Notebook on an antibody Fv against an Immunity protein 63 domain-containing protein

The target is an Immunity protein 63 domain-containing protein from Weeksellaceae, possibly one domain of a longer chain. Its sequence is: MESQKLEIQINELADKIDVPLGLIPKINEANDYAKPFIDVGVGDIFYYVIRECGVEYERILYKDKDELLYRIFKDITFEMVANDELKNRNNHQDFRIILFKKQEELMRLLDDHWGGLIKSENDKYME

The binder is an antibody Fv, and its starting heavy-chain and light-chain are: VH: EVQLVESGGGLVQPGGSLRLSCAASGFTDSIKSFHWVRQAPGKGLEWVAGIFLNNGFIYYADSVKGRFTISADTSKNTAYLQMNSLRAEDTAVYYCARFPGPSGDKNSYWGQGTLVTVSS VL: DIQMTQSPSSLSASVGDRVTITCRASQFIDSSTLAWYQQKPGKAPKLLIYGASSLASGVPSRFSGSGSGTDFTLTISSLQPEDFATYYCQQQFGYPPTFGQGTKVEIK

Here is the predicted structure of the unmutated complex.
Amino acid sequence: MESQKLEIQINELADKIDVPLGLIPKINEANDYAKPFIDVGVGDIFYYVIRECGVEYERILYKDKDELLYRIFKDITFEMVANDELKNRNNHQDFRIILFKKQEELMRLLDDHWGGLIKSENDKYME
Amino acid sequence: EVQLVESGGGLVQPGGSLRLSCAASGFTDSIKSFHWVRQAPGKGLEWVAGIFLNNGFIYYADSVKGRFTISADTSKNTAYLQMNSLRAEDTAVYYCARFPGPSGDKNSYWGQGTLVTVSS
Amino acid sequence: DIQMTQSPSSLSASVGDRVTITCRASQFIDSSTLAWYQQKPGKAPKLLIYGASSLASGVPSRFSGSGSGTDFTLTISSLQPEDFATYYCQQQFGYPPTFGQGTKVEIK
């Protein structure tokens, strides 16, 4: 099944960077809170669904599984590094530089091309 | 046979130091994280520290932050807990553990524990 | 930090009784991050339930877990003499991962 294959891929990637269990999105099952989940549509169509307080806030269509996986792990790695910075240190304006560097490192562990993509995206915010 | 074996416990004076070790063996894949959980005599379980080996993230309980340091040697499948500035309330059995993860073996593994006694 | 509160703190029951232990989280947590452990005196904890309701390997079917959000339950359908132990819930939704204070089950 396509949803089963996607779940395996997500879990294998999550293991590569030690994703906390609670950050892994569910598939075809809405969350009890604002964590994103994935609806697998007919054919090769995927929806990345963001809910807020039980209300659907955003539903993003993906026709390319690699683009979906990139978006999933972009959001996961951001949450991971943001949570780490909030718990360990908060020094003024420096945290964005540290945060983006850590996120890029995590994304490169998953896929070197993804590391390049996230760096390019994040560099735009630093201009 | 999957095993976690703690060592390094003992009797120490307040303000002293100890280093605990946790050796992992028998895992079919490399161990991905180590957690230290302690239990004071007659009390419940308290998570102390965790280290994740793929991303390098380290977390501490507030009660030990700044005094304890967790580390690992992946070539030896061994984690360490350096405990400094020990206090009487640190007296506990210290367990090394692995918690259920997202893939693979969904089990949890615990060592037998090592006793740390902080007393004058 | 997410606090996990178990109820009751202790109970006494007879062999064959149905035992229910509850665990409440101080905020909503994903059920996939909720586990139950059994600990006998002098021994390390042993996993019973992961993902709130999934039975760990080798655990008797008289144990079951349920719940979501903030309220979770461990049930022993027919208490056996070997179930004399202390039971803990644990969350891994947020760091630090936290345990409930424990529920001691004594057999009459």
């Amino acid at each position: 099944m396509e949803s089963q294959k996607l779940e395996i891929q997500i879990n294998e990637l999550a293991d590569k960077i030690d994703v906390p269990l609670g950050l892994i999105p569910k598939i075809n099952e809405a969350n009890d809170y604002a964590k994103p989940f994935i609806d697998v549509g007919v054919g090769d169509i995927f929806y990345y669904v963001i809910r807020e307080c039980g209300v659907e806030y955003e539903r993003i269509l993906y026709k390319d599984k690699d683009e979906l996986l990139y978006r999933i792990f972009k959001d996961i790695t951001f949450e991971m590094v943001a949570n780490d910075e909030l718990k360990n240190r908060n020094n003024h304006q420096d945290f964005r530089i540290i945060l983006f560097k850590k996120q890029e490192e995590l994304m490169r562990l998953l896929d070197d091309h993804w590391g390049g993509l996230i760096k390019s995206e994040n560099d735009k915010y630093m201009e | 046979e999957v095993q976690l074996v703690e060592s390094g416990g003992g009797l120490v004076q307040p303000g002293g130091s100890l280093r605990l070790s946790c050796a992992a063996s028998g895992f079919t894949d490399s161990i991905k994280s180590f957690h230290w959980v302690r239990q004071a005599p007659g009390k419940g379980l308290e998570w102390v520290a965790g280290i994740f080996l793929n991303n390098g993230f380290i977390y501490y309980a507030d009660s030990v932050k700044g005094r304890f340091t967790i580390s690992a040697d992946t070539s030896k499948n061994t984690a360490y807990l350096q405990m400094n500035s020990l206090r009487a309330e640190d007296t506990a059995v210290y367990y090394c553990a692995r918690f259920p993860g997202p893939s693979g073996d969904k089990n949890s593994y615990w060592g037998q524990g090592t006793l740390v006694t902080v007393s004058s | 930090d997410i606090q996990m509160t178990q109820s009751p703190s202790s109970l006494s029951a007879s062999v064959g009784d149905r035992v229910t232990i509850t665990c409440r989280a101080s905020q909503f947590i994903d059920s996939s991050t909720l586990a139950w452990y059994q600990q006998k005196p002098g021994k390390a904890p042993k996993l019973l339930i992961y993902g709130a309701s999934s039975l760990a390997s080798g655990v008797p079917s008289r144990f079951s877990g349920s719940g979501s959000g903030t309220d979770f339950t461990l049930t022993i359908s027919s208490l056996q003499p070997e179930d004399f132990a202390t039971y803990y819930c644990q969350q891994q939704f947020g760091y630090p991962p936290t345990f409930g204070q424990g529920t001691k089950v004594e057999i009459k």

Structures and binding effects here are all computed inferences; nothing has been measured. Residues are numbered sequentially along each chain.

In the starting model, heavy-chain CDR-H2 lies along target residues D15 to D18. N54 and N55 hydrogen-bond there, F52 rests on D18, and F57 reaches M80, V81 and D84. In CDR-H3, P102 sits among N11, D15, L21 and I24. On the light-chain, D30 pairs with the target's K26 and K35, T33 meets L21, F93 covers G22 and Y33, and the backbone of Y95 hydrogen-bonds to K87. This design is the first reference.

Under light-chain Q92N/Y95R, binding to the target is predicted to be far worse. Both positions are in CDR-L3, where Q92 only grazes L21 and G22 while Y95 holds K87 through its backbone. The model finds no dependable placement for the variant, so its new contacts cannot be read. Arginine may suffer from bringing positive charge near K87, but the two replacements are not separated. The reference stays.

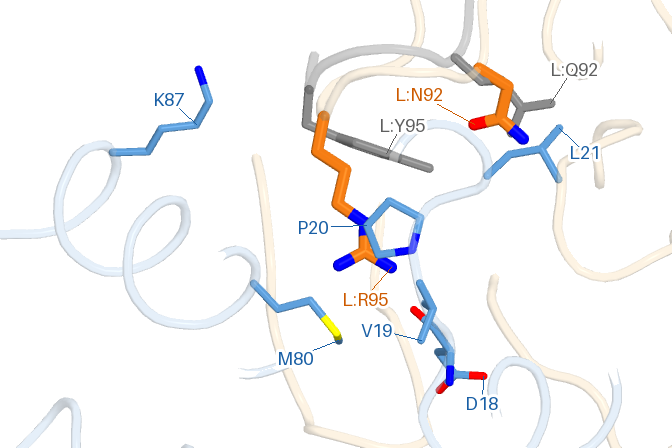
Light-chain Q92N/Y95R laid onto the earlier design's pose, with the old side chains gray, the new ones orange and target residues D18, V19, P20, L21, M80 and K87 blue. These views use one predicted model apiece and draw its polar contacts as dashes; the text follows the consensus of the predictions, so the two can differ.

Here heavy-chain N54G/G101T keeps predicted binding about steady. In CDR-H2, N54 loses its side-chain bonds to D15 and D18 and its contact with K16 and I17; only the backbone bond to D18 remains. In CDR-H3, T101 adds just a light touch on D15. Neighboring N55 now bonds to the backbone of D18 and reaches M80, which may compensate. The reference stays.

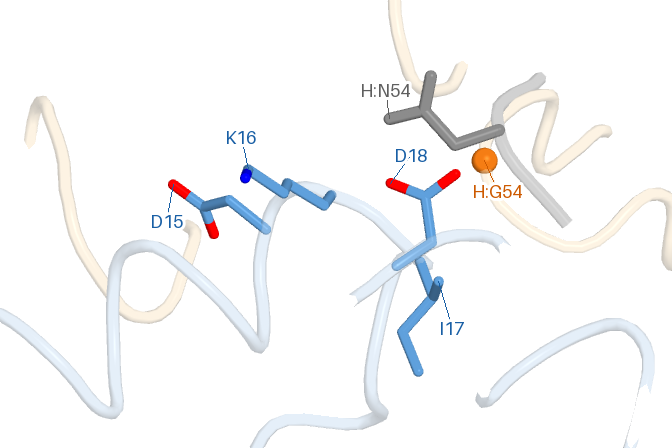
Heavy-chain N54G beside target residues D15, K16, I17 and D18.

Tagged heavy-chain F52L with light-chain F93W; the binder is now predicted to bind the target far less readily. In the reference, F52 rests on D18 and F93 covers G22 and Y33. The variant has no trustworthy pose, so neither new side chain can be placed. One replacement loses an aromatic ring and the other enlarges one, and this trial cannot say which matters more. The reference stays.

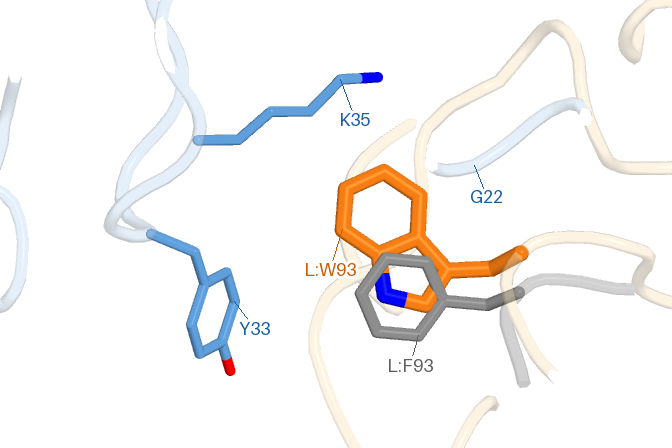
Light-chain F93W beside target residues G22, Y33 and K35.

The entry for heavy-chain F52N lists its predicted effect on binding as strongly unfavorable. This replacement stands alone, so the loss belongs to position 52. Phenylalanine rests on D18; asparagine is smaller and polar, and the model no longer settles on a binding arrangement. The likely reason is the loss of a broad, greasy ring. The reference stays.

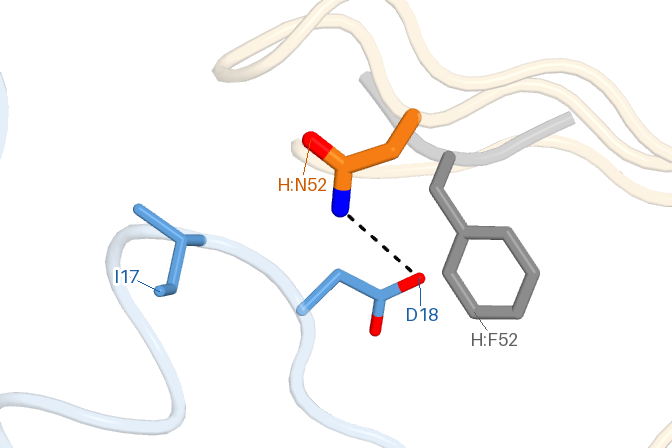
Heavy-chain F52N beside target residues I17 and D18.

Under heavy-chain F52W/N55S, predicted binding to the target is about unaffected. W52 still rests on D18, consistent with an aromatic ring being what this position needs. S55 gives up the side-chain bond to the backbone of I17 but keeps its own backbone bond to D18. On the light-chain, Q92 now meets L21 and Y95 meets P20. The reference stays.

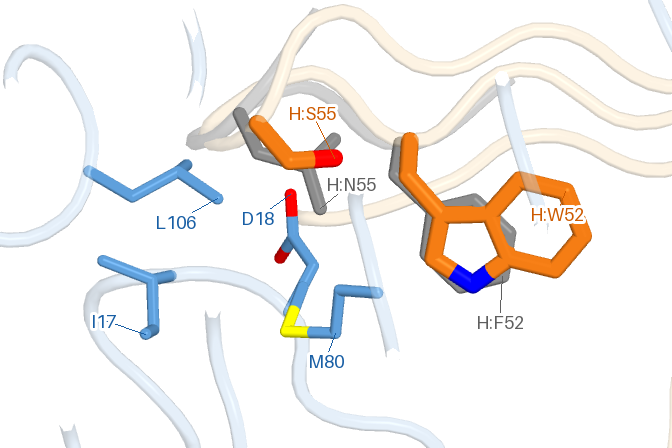
Heavy-chain F52W/N55S beside target residues I17, D18, M80 and L106.

Here heavy-chain N55S with light-chain S32D raises predicted binding. S55 loses its hold on I17, but its side chain now bonds to D18 and its backbone to both D18 and K102. In CDR-L1, S32 only brushes L21, whereas D32 forms a salt bridge with K26, taking over from D30, which keeps K35. The new opposite-charge pair is a plausible source of the gain, though the replacements arrive together. This design becomes the reference.

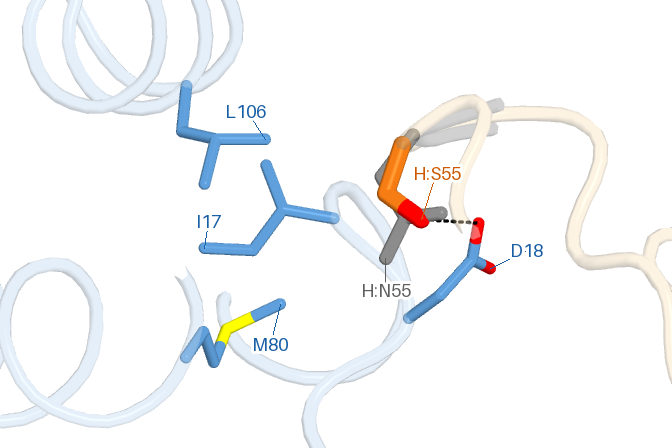
Heavy-chain N55S beside target residues I17, D18, M80 and L106.

Tagged light-chain D30S/T33R; the binder is now predicted to bind the target far less readily. D30 holds K35 by a salt bridge and T33 sits against L21. Serine has no charge to offer K35, and arginine brings a positive one toward a region that already holds K26 and K35. That fits the loss, but no reliable pose is found and the two effects stay entangled. The reference stays.

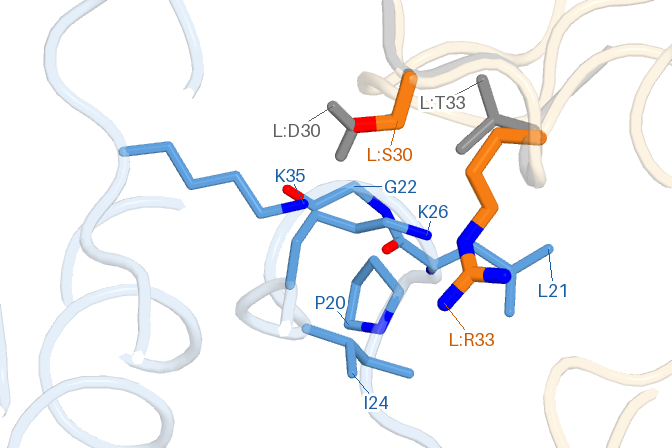
Light-chain D30S/T33R laid onto the earlier design's pose, with target residues P20, L21, G22, I24, K26 and K35.

The entry for light-chain Y95L lists its predicted effect on binding as strongly unfavorable. In the present reference Y95 lies against P20. Leucine is also greasy but lacks the ring, and the model loses its confident placement. With only one residue changed, the inference is that tyrosine's aromatic surface matters here. The reference stays.

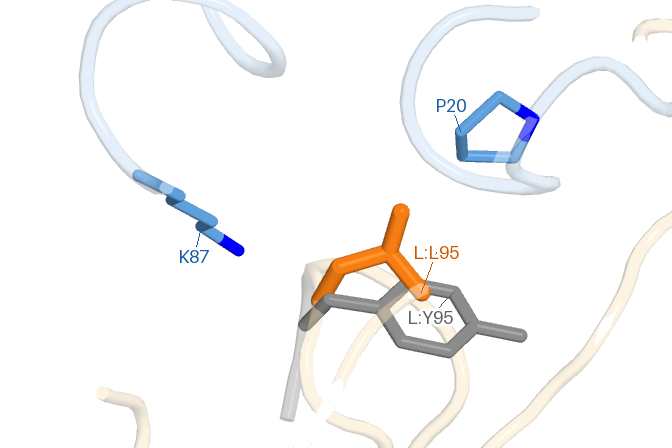
Light-chain Y95L beside target residues P20 and K87.

Under heavy-chain K32F/F57L, binding to the target is predicted to be worse. In CDR-H1, K32 pairs its positive charge with D15; F32 cannot, and only skims D15 and D18. In CDR-H2, L57 keeps M80, D84 and K102 but drops V81. S55 also loses its side-chain bond to D18. The lost charge pair is a likely contributor, though the shares are not separated. The reference stays.

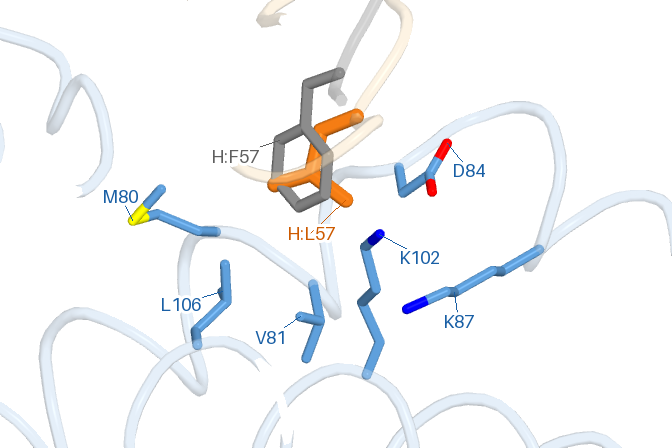
Heavy-chain F57L beside target residues M80, V81, D84, K87, K102 and L106.

Here heavy-chain S55N/P102A lowers predicted binding. N55 recovers the side-chain bond to the backbone of I17, but the backbone bond to K102 goes. A102 is smaller than proline and merely grazes D15, L21 and I24, with N11 out of reach. The thinner contact in CDR-H3 may account for part of the loss; the return of asparagine at 55 may account for the rest. The reference stays.

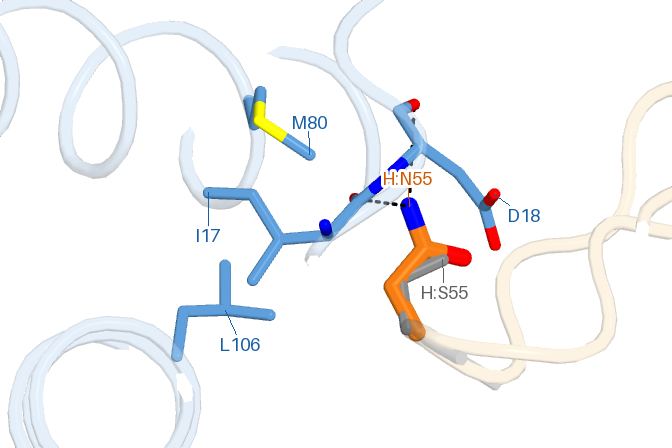
Heavy-chain S55N beside target residues I17, D18, M80 and L106.

Tagged heavy-chain I31G/S108A; the binder is now predicted to bind the target more readily. Neither position, one in CDR-H1 and one in CDR-H3, has a steady target contact before or after. Elsewhere, light-chain F93 gains a backbone-to-backbone hydrogen bond with G22, but the contacts do not show how the replacements would cause this. This design becomes the reference.

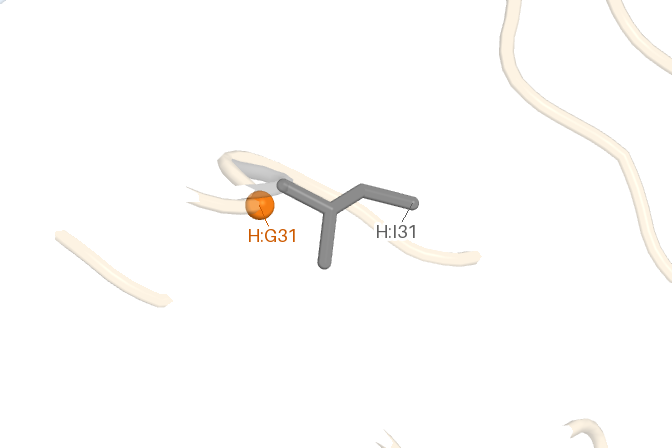
Heavy-chain I31G, with no target residue close enough to be drawn.

The entry for heavy-chain S55W/S103N lists its predicted effect on binding as strongly unfavorable. W55 reaches I17, L106 and L109 but gives up the backbone bonds to D18 and K102. N103 keeps its bond to D15 and loses N11. Nearby, N54 loses K16 and its backbone bond to D18. A bulky ring at 55 probably disturbs the loop's polar contacts, although N103 may share the blame. The reference stays.

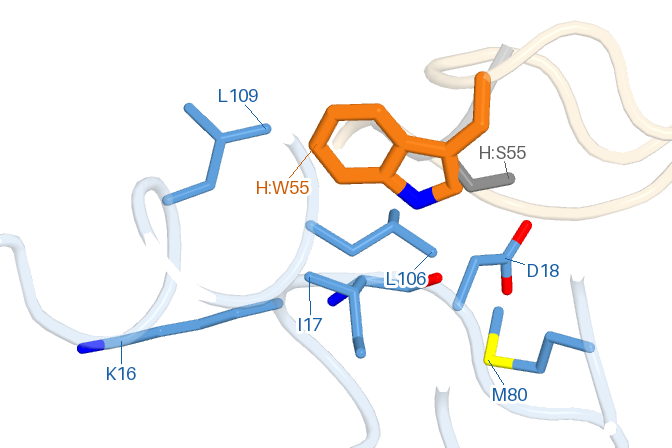
Heavy-chain S55W beside target residues K16, I17, D18, M80, L106 and L109.

Under heavy-chain S30G, predicted binding to the target is about unaffected. S30, in CDR-H1, has no steady target contact, and neither does G30. A small residue replaces another small one away from the interface, so little change is unsurprising. The reference stays.

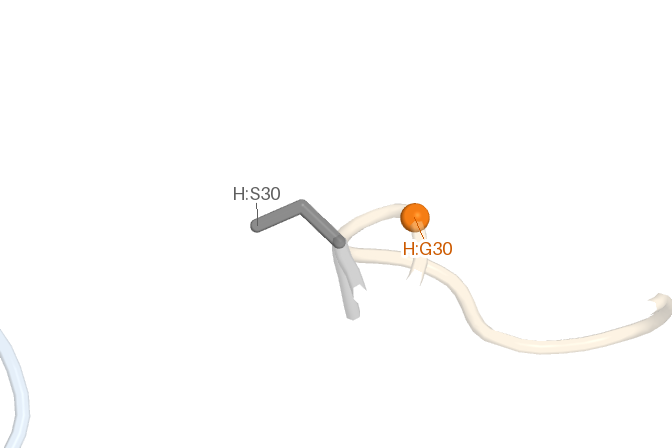
Heavy-chain S30G, with no target residue close enough to be drawn.

Here light-chain D32Q/Q92Y sharply lowers predicted binding. Q32 is neutral, so the salt bridge with K26 becomes a light touch; D30 picks up K26 instead. Y92 still meets L21, as Q92 did. F93 loses its backbone bond with G22. Losing a negative charge at 32 is a reasonable explanation, but the larger Y92 cannot be excluded. The reference stays.

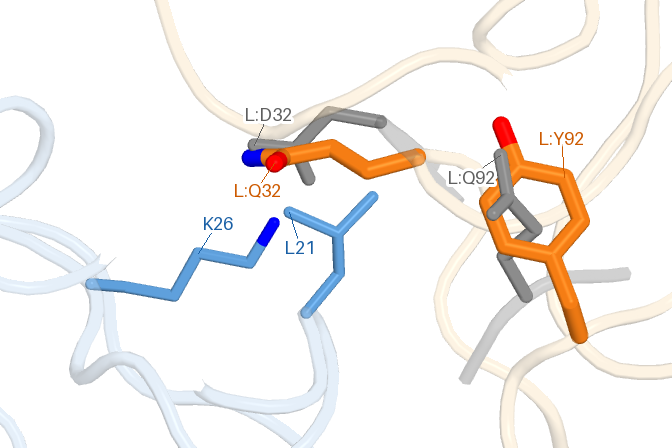
Light-chain D32Q/Q92Y beside target residues L21 and K26.

Tagged heavy-chain N54G, this time alone; the binder is now predicted to bind the target less readily. G54 keeps the backbone bond to D18 but loses the side-chain bond to D18 and the contact with K16. K32 also loses its salt bridge with D15. With no side chain, glycine cannot replace those polar contacts. The earlier N54G trial, which came out about even, had N55 and G101T alongside, so the cost seems to depend on the surroundings. The reference stays.

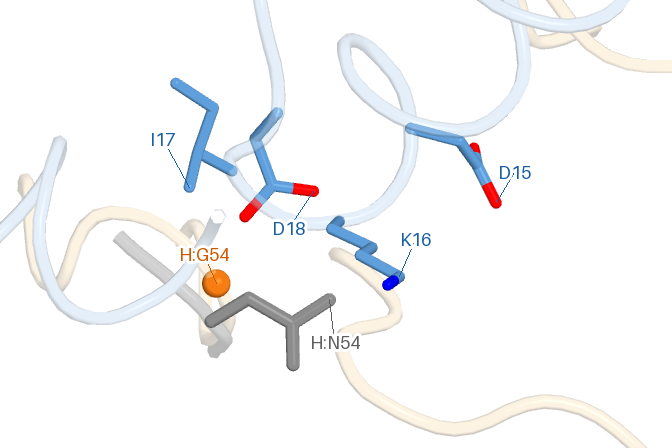
Heavy-chain N54G beside target residues D15, K16, I17 and D18.

The entry for heavy-chain S103Y lists its predicted effect on binding as roughly null. In CDR-H3, S103 touches N11 and bonds to D15. Y103 gives up that bond but spreads over N11, E12 and D15, while F93 on the light-chain loses its backbone bond with G22. Wider contact may offset the lost bonds. The reference stays.

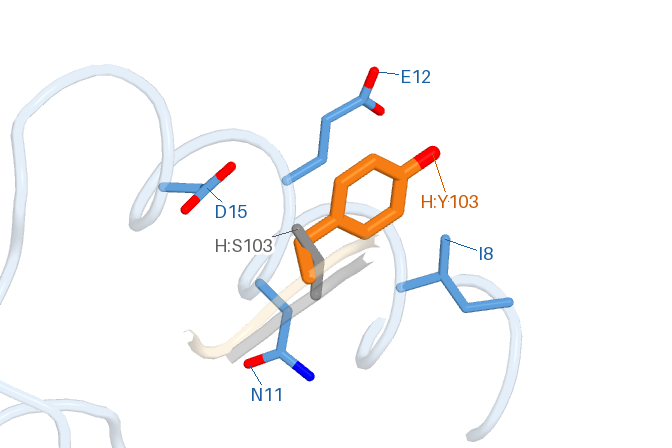
Heavy-chain S103Y beside target residues I8, N11, E12 and D15.

Under light-chain P97Y, binding to the target is predicted to be better. Position 97, in CDR-L3, has no steady target contact with either residue. Heavy-chain P102 gains A14, yet F57 loses K102 and L106, and light-chain Q92 loses L21. The contacts do not explain the improvement. This design becomes the reference.

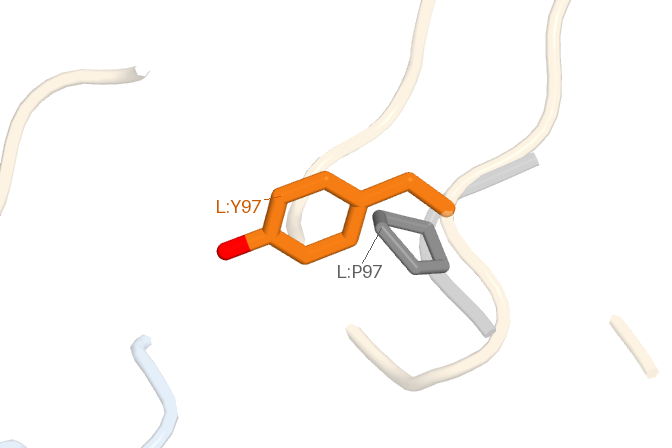
Light-chain P97Y, with no target residue close enough to be drawn.

The last reference is the overall best, predicted to bind far better than the starting design. It carries heavy-chain I31G/N55S/S108A and light-chain S32D/P97Y: VH: EVQLVESGGGLVQPGGSLRLSCAASGFTDSGKSFHWVRQAPGKGLEWVAGIFLNSGFIYYADSVKGRFTISADTSKNTAYLQMNSLRAEDTAVYYCARFPGPSGDKNAYWGQGTLVTVSS VL: DIQMTQSPSSLSASVGDRVTITCRASQFIDSDTLAWYQQKPGKAPKLLIYGASSLASGVPSRFSGSGSGTDFTLTISSLQPEDFATYYCQQQFGYPYTFGQGTKVEIK

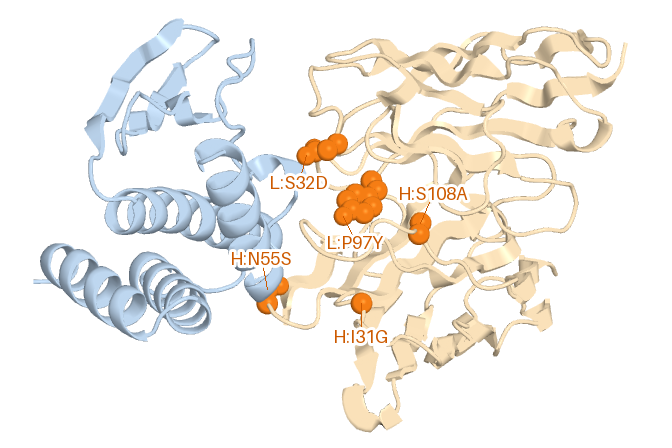
The whole final complex, with the target pale blue, the binder pale orange and the side chains that differ from the start shown as orange spheres.

For this target, the predictions favor a heavy-chain that grips the D15 to D18 stretch and a light-chain that brings negative charge to K26 and K35. Heavy-chain 52 wants a large aromatic: tryptophan is tolerated, asparagine fails alone, and leucine fails in company. Position 54 favors asparagine for its polar contacts, though glycine's cost varies with context. Position 55 favors small, polar serine; tryptophan there is best avoided, with the caution that it was tried only in a pair. Proline at 102 fills a pocket-like gathering of N11, A14, D15, L21 and I24, and trimming it looks unwise. Position 103 accepts serine or tyrosine.

On the light-chain, aspartate at 32 pairs with K26 and aspartate at 30 with K35; the trials that remove either charge do badly, but always with a second replacement. Position 95 wants tyrosine, since leucine alone is costly and arginine also fails in a pair. F93 is best left in place, on thinner evidence. Added positive charge near K26, K35 and K87 is a poor bet. Finally, replacements at heavy-chain 31 and 108 and light-chain 97 accompany predicted gains without touching the target, so positions outside the interface deserve testing too, even when the contacts offer no reason.